Target, an immunity protein 35 domain-containing protein from Actinoallomurus (possibly a single domain of it): MHSMTREAATRIAKLFIERTFPADQYPRIVIIDSATIESPCGWMFVYTTEKALETRDSNYGLIGAGPVLVRREDGRIVEFSSKYTPQAALQAYEQDPARFPSNG

Starting nanobody: QVQLVESGGGLVQAGGSLRLSCAASGFTFSSHAMGWYRQAPGKQRELVAAITSGGGTQYADFVEGRFTISRGNAKNTVYLQMNSLSVEDTAVYYCATFEWEGGYYHVAYWGQGTQVTVSS

Computed backbone of the complex, before any changes:
């Protein structure tokens, strides 16, 4: 890949979401665009149910799903525990990437 | 000061049942989502069940209908009823509370855990 764009990283994150949360078992899951963090190492995405975003009601929120990083270098996904905010996940990754192996 | 205190763990034979309780203090319990995680030796801590402040529930696939999460807001307590237990359910079970960050949840506090041991 010549250069990774936010648009390409977003497509990768959407495919991850579709595989992880099949539409026949889950409500519609969308990326929270305003919470996406761009950094030199990639893009950190957060996602939730569309209903939670539309209503601002945490009762529709997705629980137990942590943020995901799409790595700039190779487009691979790094999944984080739901204990992390996206900012904390990125900080932890930058300090010690070896703690957080990518999927695939 | 937030405290989450689990109880109800112990030794049980396969096919048996246990009810876990988690008494919470130091925050507004009724406005927070709560959950149960578990960790077996050599494995990562994994979500078992979660319940929103409004009572909606979410379960891990491995639960397969055997467990039920509930909450008693008047008692600041979250429960996990575990039925049809098998040896694979042996783990330390942790109560967790979540914070809502305007679109997503993350775990804010953990309990100390309660051991569940299922013998064959």
């Amino acid at each position: 890949m010549h250069s990774m764009t936010r648009e390409a990283a977003t497509r990768i994150a959407k495919l991850f979401i579709e595989r992880t949360f099949p539409a026949d078992q889950y409500p519609r899951i969308v990326i929270i665009d305003s919470a996406t963090i761009e950094s030199p190492c990639g893009w950190m995405f957060v996602y939730t149910t569309e209903k939670a975003l539309e209503t601002r009601d945490s009762n529709y929120g997705l629980i137990g799903a942590g943020p995901v990083l799409v790595r700039r270098e190779d487009g691979r996904i790094v999944e984080f525990s739901s204990k992390y905010t996206p900012q904390a996940a990125l900080q932890a990754y930058e300090q010690d990437p070896a703690r957080f192996p990518s999927n695939g | 000061q937030v405290q989450l205190v689990e109880s109800g763990g112990g030794l049980v034979q396969a096919g048996g049942s246990l009810r876990l309780s988690c008494a919470a203090s130091g925050f507004t319990f009724s406005s927070h989502a709560m959950g149960w995680y578990r960790q077996a030796p050599g494995k990562q801590r994994e979500l078992v069940a979660a319940i929103t402040s409004g009572g909606g529930t979410q379960y891990a696939d491995f639960v397969e209908g055997r467990f039920t999460i509930s909450r008693g807001n008047a008692k600041n307590t979250v429960y996990l009823q575990m039925n049809s237990l098998s040896v694979e359910d042996t783990a330390v079970y942790y109560c967790a509370t979540f914070e809502w960050e305007g679109g997503y949840y993350h775990v804010a506090y953990w309990g100390q855990g309660t051991q569940v041991t299922v013998s064959s």

The site included the target's helical Ser58 and Asn59, the following loop around Ile63, and another loop from Ser82 to Thr85. The nanobody's CDR2 faced Asn59 and Ile63, while its CDR3 reached across both loops and onto a patch formed by target Ile32, Val46 and Pro86. Residues were numbered sequentially along each chain, without an antibody scheme. No binding was measured; every structure and outcome came from computational prediction. Each candidate was made from, and compared with, the best design so far, called the parent.

The first candidate swapped binder tyrosine 105 to glycine in CDR3. The tyrosine had hydrogen-bonded to the backbone of target Ser58 and rested against Ser58, Gly61 and Ile63. In the glycine variant, the predicted interaction was greatly weakened. No reliable bound arrangement emerged, plausibly because both the ring and its hydroxyl were gone.

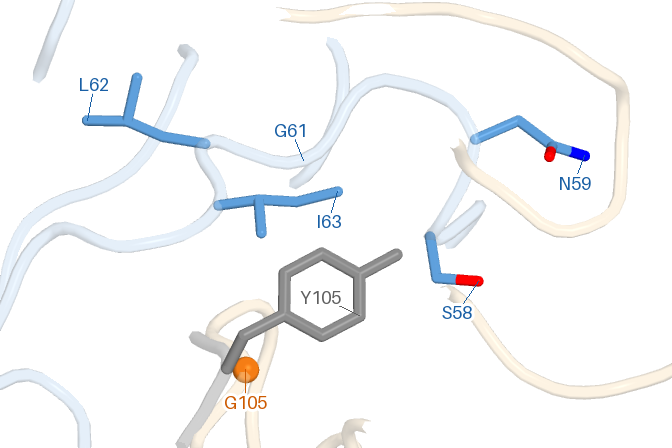
Binder tyrosine 105 (gray) to glycine (orange), with target Ser58, Gly61, Ile63 and their neighbours in blue. In every panel, a dashed line is a polar contact in that particular model; the text goes by what most predictions agree on, which may be fewer bonds.

Binder tyrosine 105 to arginine put a long, charged side chain in place of the ring beside target Ser58, Gly61 and Ile63. Predicted binding after this swap was sharply reduced. The nanobody could not be placed with confidence, which suggested that length and hydrogen-bond donors were no substitute for tyrosine.

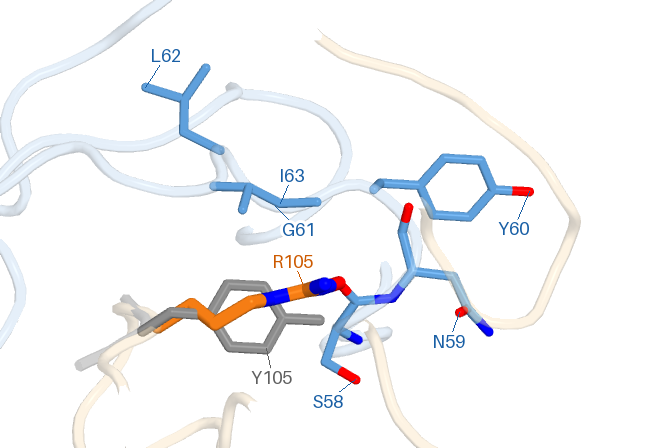
Binder tyrosine 105 to arginine, beside target Ser58 through Ile63.

Binder tyrosine 105 to glutamine offered the same target residues a neutral amide. For this swap, computed binding was far lower. The complex was again uncertain, so arginine's charge was unlikely to have been the whole problem.

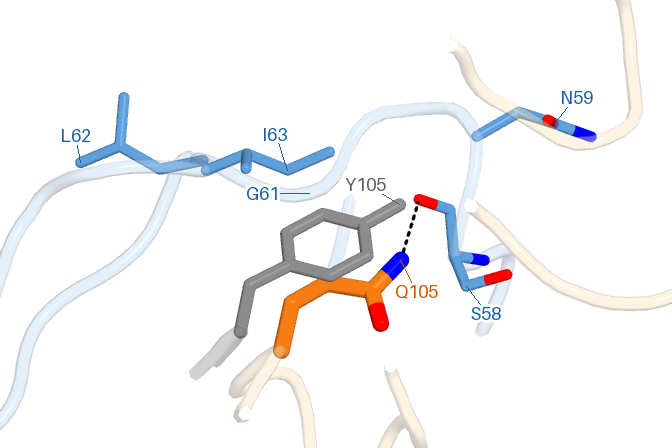
Binder tyrosine 105 to glutamine, near target Ser58, Gly61 and Ile63.

In CDR2, glycine 54 to threonine added a side chain where the binder's backbone had hydrogen-bonded to target Asn59. The swap hindered predicted binding. Thr54 both bonded to and leaned on Asn59, while binder Trp100 lost contact with target Ala52. The local contacts did not explain the decline, though the turn may have needed glycine's flexibility.

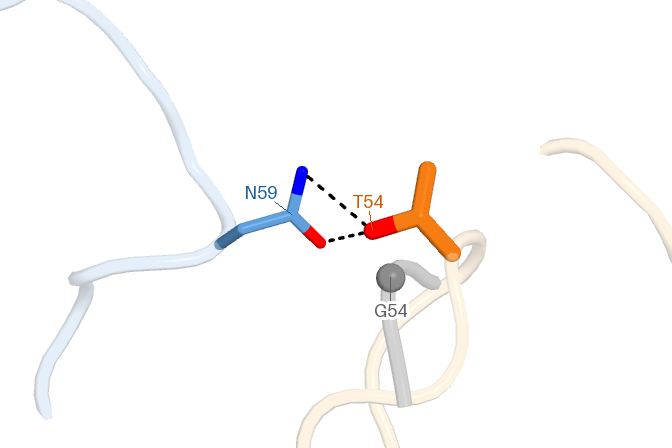
Binder glycine 54 to threonine, with target Asn59.

Binder tyrosine 105 to asparagine replaced the ring over target Ser58, Gly61 and Ile63 with a short amide. In this variant, the modelled interaction was weakened. Asn105 only grazed that stretch. Binder Thr52 gained contact with target Ile63 but lost its hydrogen bond to Asn59, and binder Gln58 lost its bond to the target's Gly61 backbone. The tyrosine therefore seemed to help seat CDR2 as well.

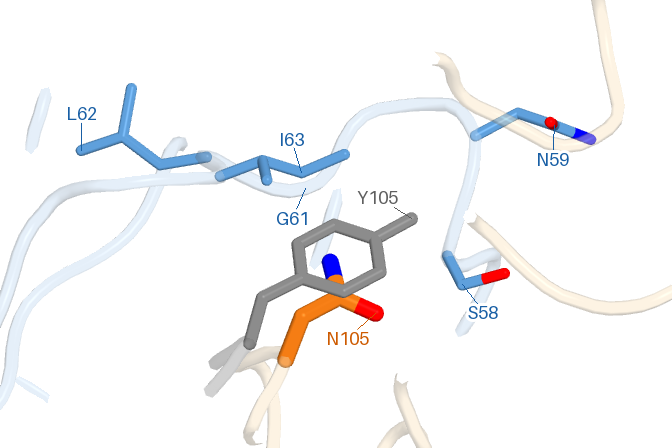
Binder tyrosine 105 to asparagine, facing target Ser58, Gly61, Leu62 and Ile63.

Binder alanine 50 to arginine enlarged a small CDR2 residue that had sat against target Ile63. Expected binding after the swap was much reduced. No dependable pose was found; probably a bulky, charged group fitted poorly so close to the hydrophobic isoleucine.

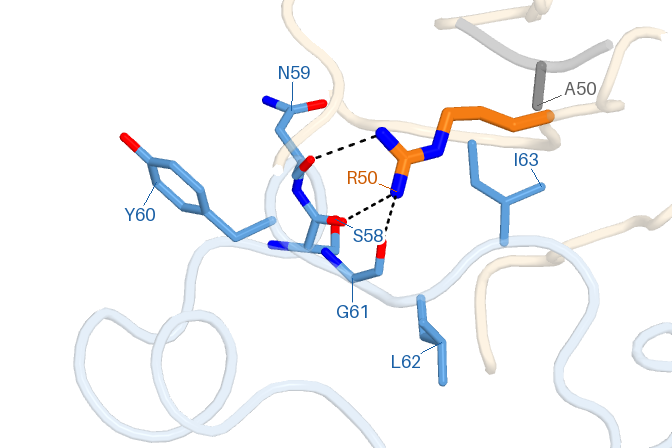
Binder alanine 50 to arginine, with target Ser58 through Ile63.

The next candidate combined binder threonine 52 to leucine with tryptophan 100 to serine. Thr52 in CDR2 had touched and hydrogen-bonded to target Asn59, and Trp100 in CDR3 had covered target Ala52, Ser58 and Gly61. For the pair, predicted binding was lower. The binding geometry was left unresolved. Losing either the threonine hydroxyl or the large ring could have mattered, but their effects could not be separated.

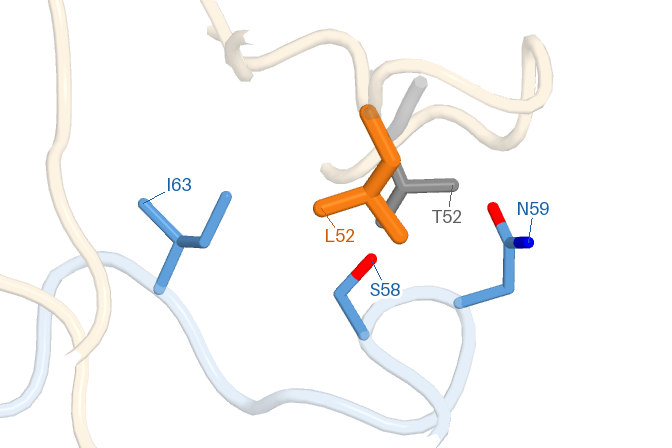
Binder threonine 52 to leucine, near target Ser58, Asn59 and Ile63.

Binder histidine 106 to tyrosine changed the CDR3 ring that lay on target Thr85. This swap helped predicted binding, and the candidate became the parent. Tyr106 met the same threonine, so no new partner explained the gain. The larger, less polar ring may have covered its methyl group better.

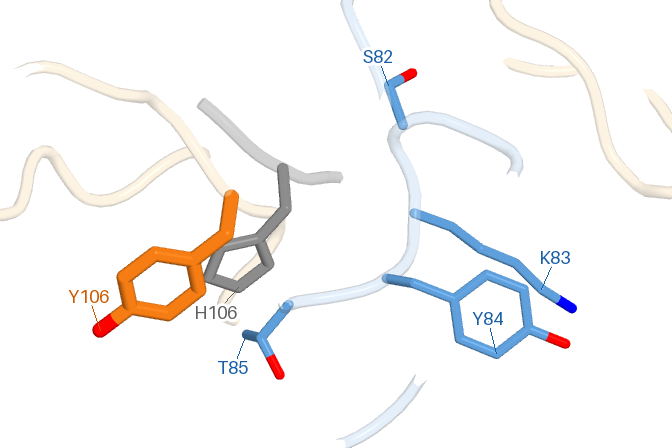
Binder histidine 106 to tyrosine, alongside target Ser82 through Thr85.

Binder valine 107 to threonine traded a methyl for a hydroxyl at a CDR3 position that had touched target Lys83. In the threonine variant, the computed interaction was strengthened, and the swap was carried forward with Tyr106. Thr107 hydrogen-bonded to target Ser82, and their backbones paired as well. Elsewhere, binder Trp100 exchanged contact with target Ala52 for Asp57. Threonine probably suited this polar loop because it added hydrogen bonding while keeping valine's branched shape.

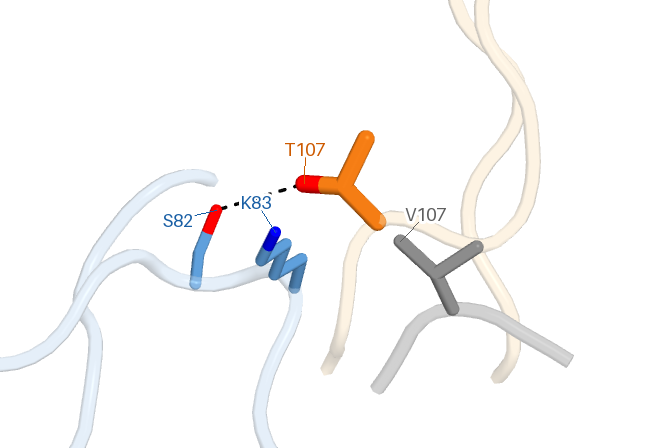
Binder valine 107 to threonine, with target Ser82 and Lys83.

Binder tryptophan 100 to arginine replaced the ring now lying against target Asp57, Ser58 and Gly61. Predicted binding afterward was greatly reduced. The prediction gave no trustworthy placement, despite the prospect of a salt bridge to Asp57. A flat aromatic face apparently served this surface better than a complementary charge.

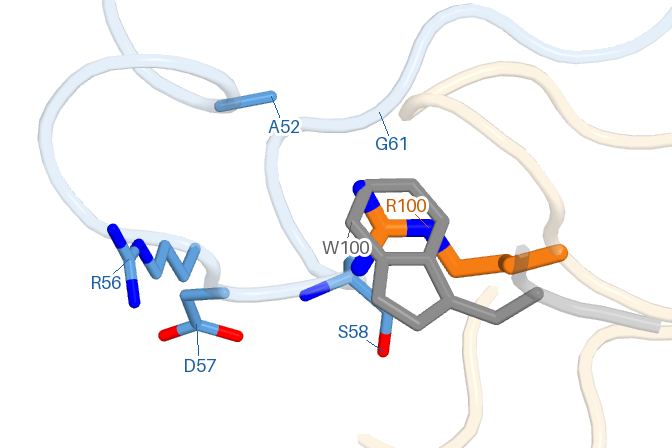
Binder tryptophan 100 to arginine, overlaid on the parent's pose, with target Asp57, Ser58 and Gly61.

Binder tyrosine 105 to phenylalanine removed only the hydroxyl from the residue bonded to the target's Ser58 backbone. For this swap, modelled binding was lower. Phe105 still lay against target Ser58, Gly61 and Ile63, but the hydrogen bond was gone, a fairly clean indication that the hydroxyl contributed.

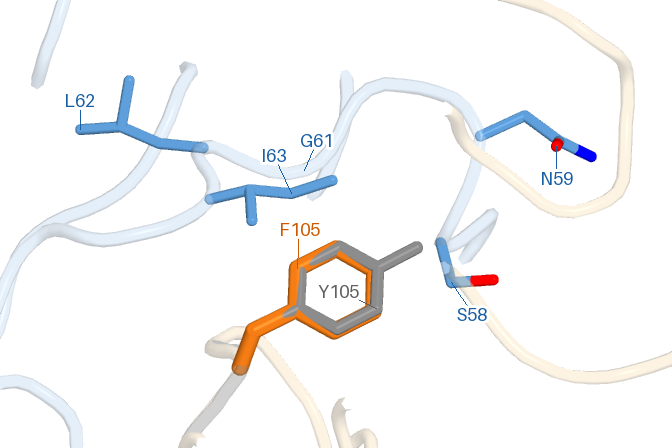
Binder tyrosine 105 to phenylalanine, beside target Ser58, Gly61 and Ile63.

Binder glycine 56 to isoleucine came together with tryptophan 100 to tyrosine. Gly56 in CDR2 had made no consistent contact, whereas Trp100 had touched target Asp57, Ser58 and Gly61. The combination helped predicted binding, and both swaps entered the parent. Ile56 settled against target Asn59, and Tyr100 kept only the contact with Ser58. Added packing around Asn59 may have helped while a smaller aromatic sufficed at position 100, but neither swap was tested alone.

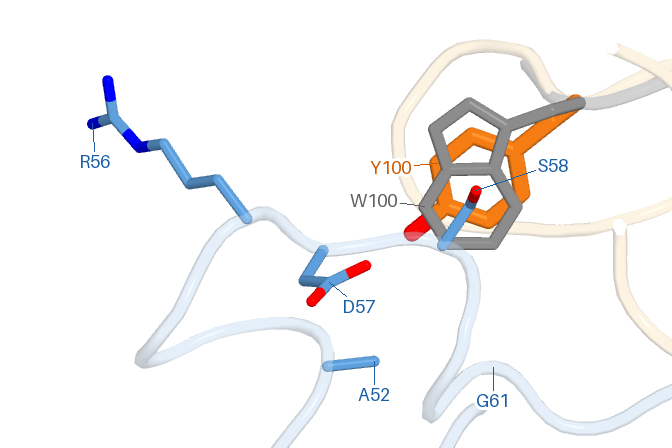
Binder tryptophan 100 to tyrosine, near target Asp57, Ser58 and Gly61.

Binder alanine 50 to histidine introduced a ring where a methyl had met target Ile63. In this variant, the predicted interaction was severely weakened. His50 still reached Ile63, but binder Gln58 lost its packing there and its hydrogen bonds to the target backbone at Gly61 and Ile63. Together with the arginine result, this suggested that bulk at position 50 crowded the interface.

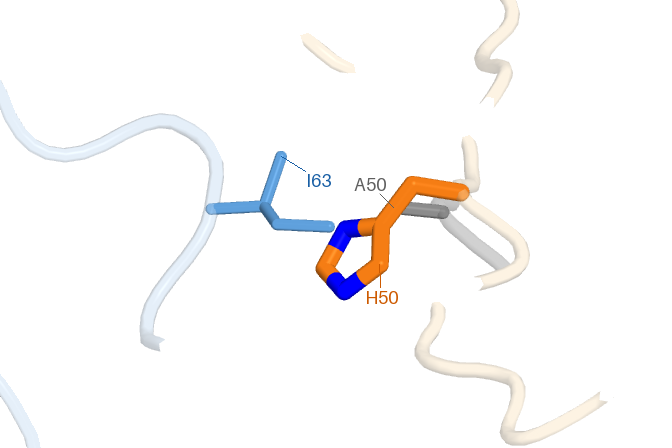
Binder alanine 50 to histidine, with target Ile63.

Another candidate paired binder tyrosine 100 to serine with threonine 107 to asparagine. Tyr100 had rested on target Ser58, and Thr107 had hydrogen-bonded to target Ser82. Computed binding after these swaps was steeply reduced. Asn107 kept the Ser82 bonds, touched target Lys83 and bonded to its backbone, but Ser100 scarcely reached Ser58. Binder Ser53 gained a bond to target Asn59 and binder Tyr104 a contact with target Gly66, while binder Gln58 lost its bond to target Gly61. Loss of the ring at 100 may have outweighed the additions, although Asn107 could not be cleared of blame.

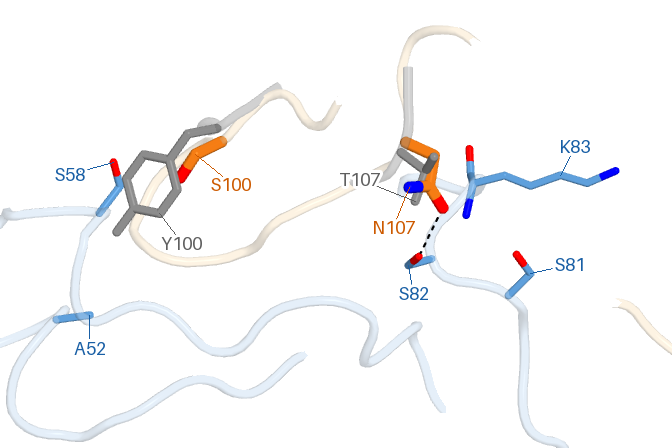
Binder tyrosine 100 to serine and threonine 107 to asparagine, with target Ser58, Ser82 and Lys83.

Binder glutamine 58 to glycine removed a CDR2 side chain that had touched target Ile63 and hydrogen-bonded to the backbone of Gly61 and Ile63. For this swap, expected binding was lower. Gly58 made no lasting contact, consistent with a need for glutamine's reach and amide to engage the loop's backbone.

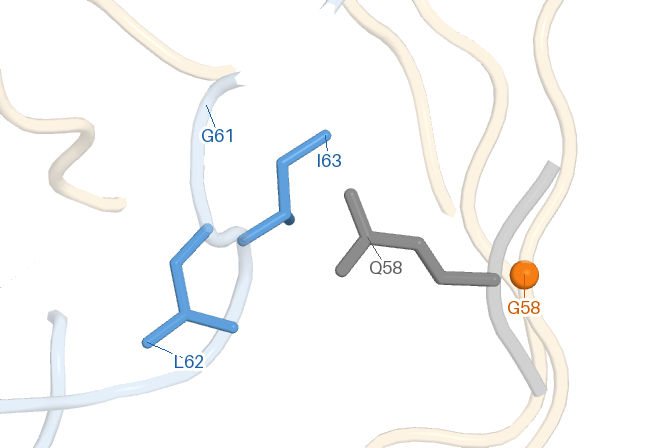
Binder glutamine 58 to glycine, facing target Gly61, Leu62 and Ile63.

Binder serine 53 to lysine lengthened a CDR2 residue that only brushed target Asn59 in the parent. The swap was predicted to be roughly binding-neutral and was not kept. Lys53 merely skimmed target Ser58 and Asn59, so its charge probably stayed in solvent at the rim.

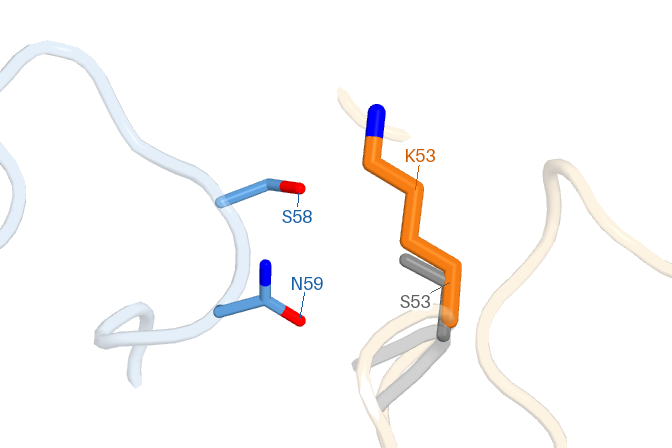
Binder serine 53 to lysine, near target Ser58 and Asn59.

Binder tyrosine 105 to phenylalanine was then combined with tyrosine 106 to histidine. Tyr105 had bonded to the target's Ser58 backbone, and Tyr106 had covered target Thr85. In the double variant, the modelled interaction was weakened. Both rings kept their packing partners, but the bond to Ser58 disappeared. This agreed with the earlier single swaps, which had favored tyrosine at each position.

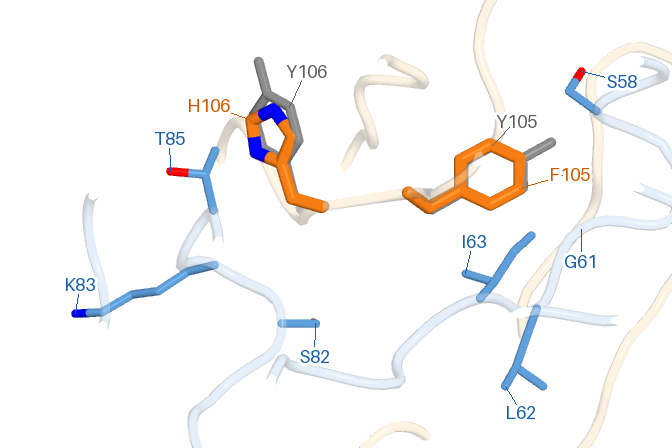
Binder tyrosine 105 to phenylalanine and tyrosine 106 to histidine, with target Ser58, Ile63 and Thr85.

Binder tyrosine 105 to leucine exchanged the ring against target Ser58, Gly61 and Ile63 for a branched hydrocarbon. Predicted binding after the swap was greatly reduced. Leu105 touched Gly61 and Ile63 but no longer engaged Ser58. Binder Gln58 lost its bond to target Gly61, though binder Tyr100 gained one to the target's Ala52 backbone. Hydrophobicity alone seemed unable to replace tyrosine's shape and hydroxyl.

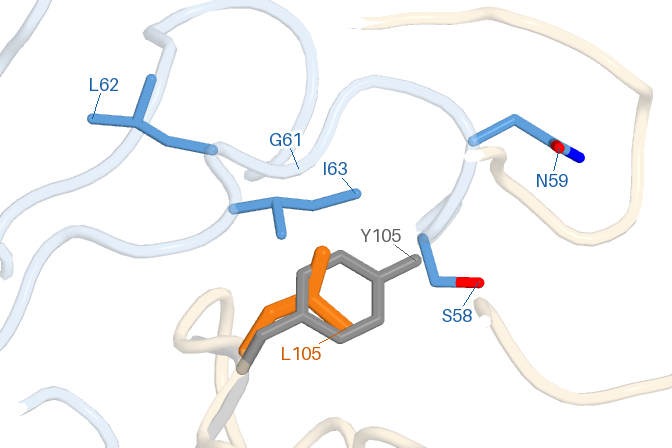
Binder tyrosine 105 to leucine, beside target Ser58, Gly61 and Ile63.

Binder isoleucine 56 to leucine moved the branch point of the side chain resting on target Asn59. For this swap, computed binding was about steady, and the parent stayed. Leu56 reached target Tyr60 as well as Asn59, and the position appeared to accept either shape.

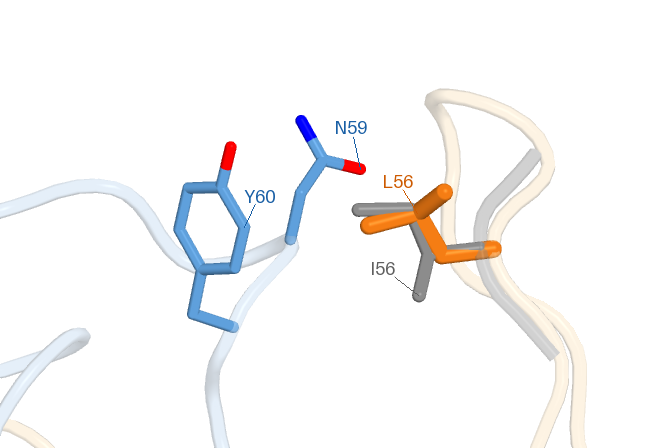
Binder isoleucine 56 to leucine, with target Asn59 and Tyr60.

The best design overall carried glycine 56 to isoleucine, tryptophan 100 to tyrosine, histidine 106 to tyrosine and valine 107 to threonine. Its predicted binding was far better than the starting nanobody's, and its interface was modelled with confidence.

Final nanobody: QVQLVESGGGLVQAGGSLRLSCAASGFTFSSHAMGWYRQAPGKQRELVAAITSGGITQYADFVEGRFTISRGNAKNTVYLQMNSLSVEDTAVYYCATFEYEGGYYYTAYWGQGTQVTVSS

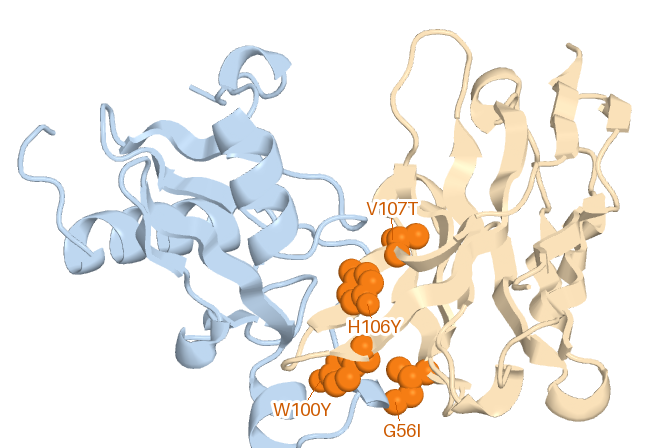
The final complex, with the target in pale blue, the binder in pale orange and the changed side chains as orange spheres.

The predictions favored a binder that gripped the target's Ser58 to Ile63 stretch with both packing and hydrogen bonds to its backbone. Binder position 105 needed tyrosine, ring and hydroxyl together, and position 58 benefited from glutamine's long amide. Position 50 did best as a small alanine, meeting target Ile63 along with binder Phe98, and position 100 did best with an aromatic. Around target Asn59, the favored binder had hydrogen-bonding Thr52, glycine at 54, and isoleucine or leucine at 56, while position 53 tolerated lysine. At the other loop, the predictions preferred tyrosine at 106 against target Thr85 and threonine at 107 bonded to target Ser82. Binder Tyr104 covered target Ile32, Val46 and Pro86, and framework Tyr37 bonded to target Ser82, but like Phe98 they were never varied. The changes to avoid were replacing Tyr105, enlarging Ala50 or Gly54, stripping the side chain from Gln58, and giving up the ring at position 100.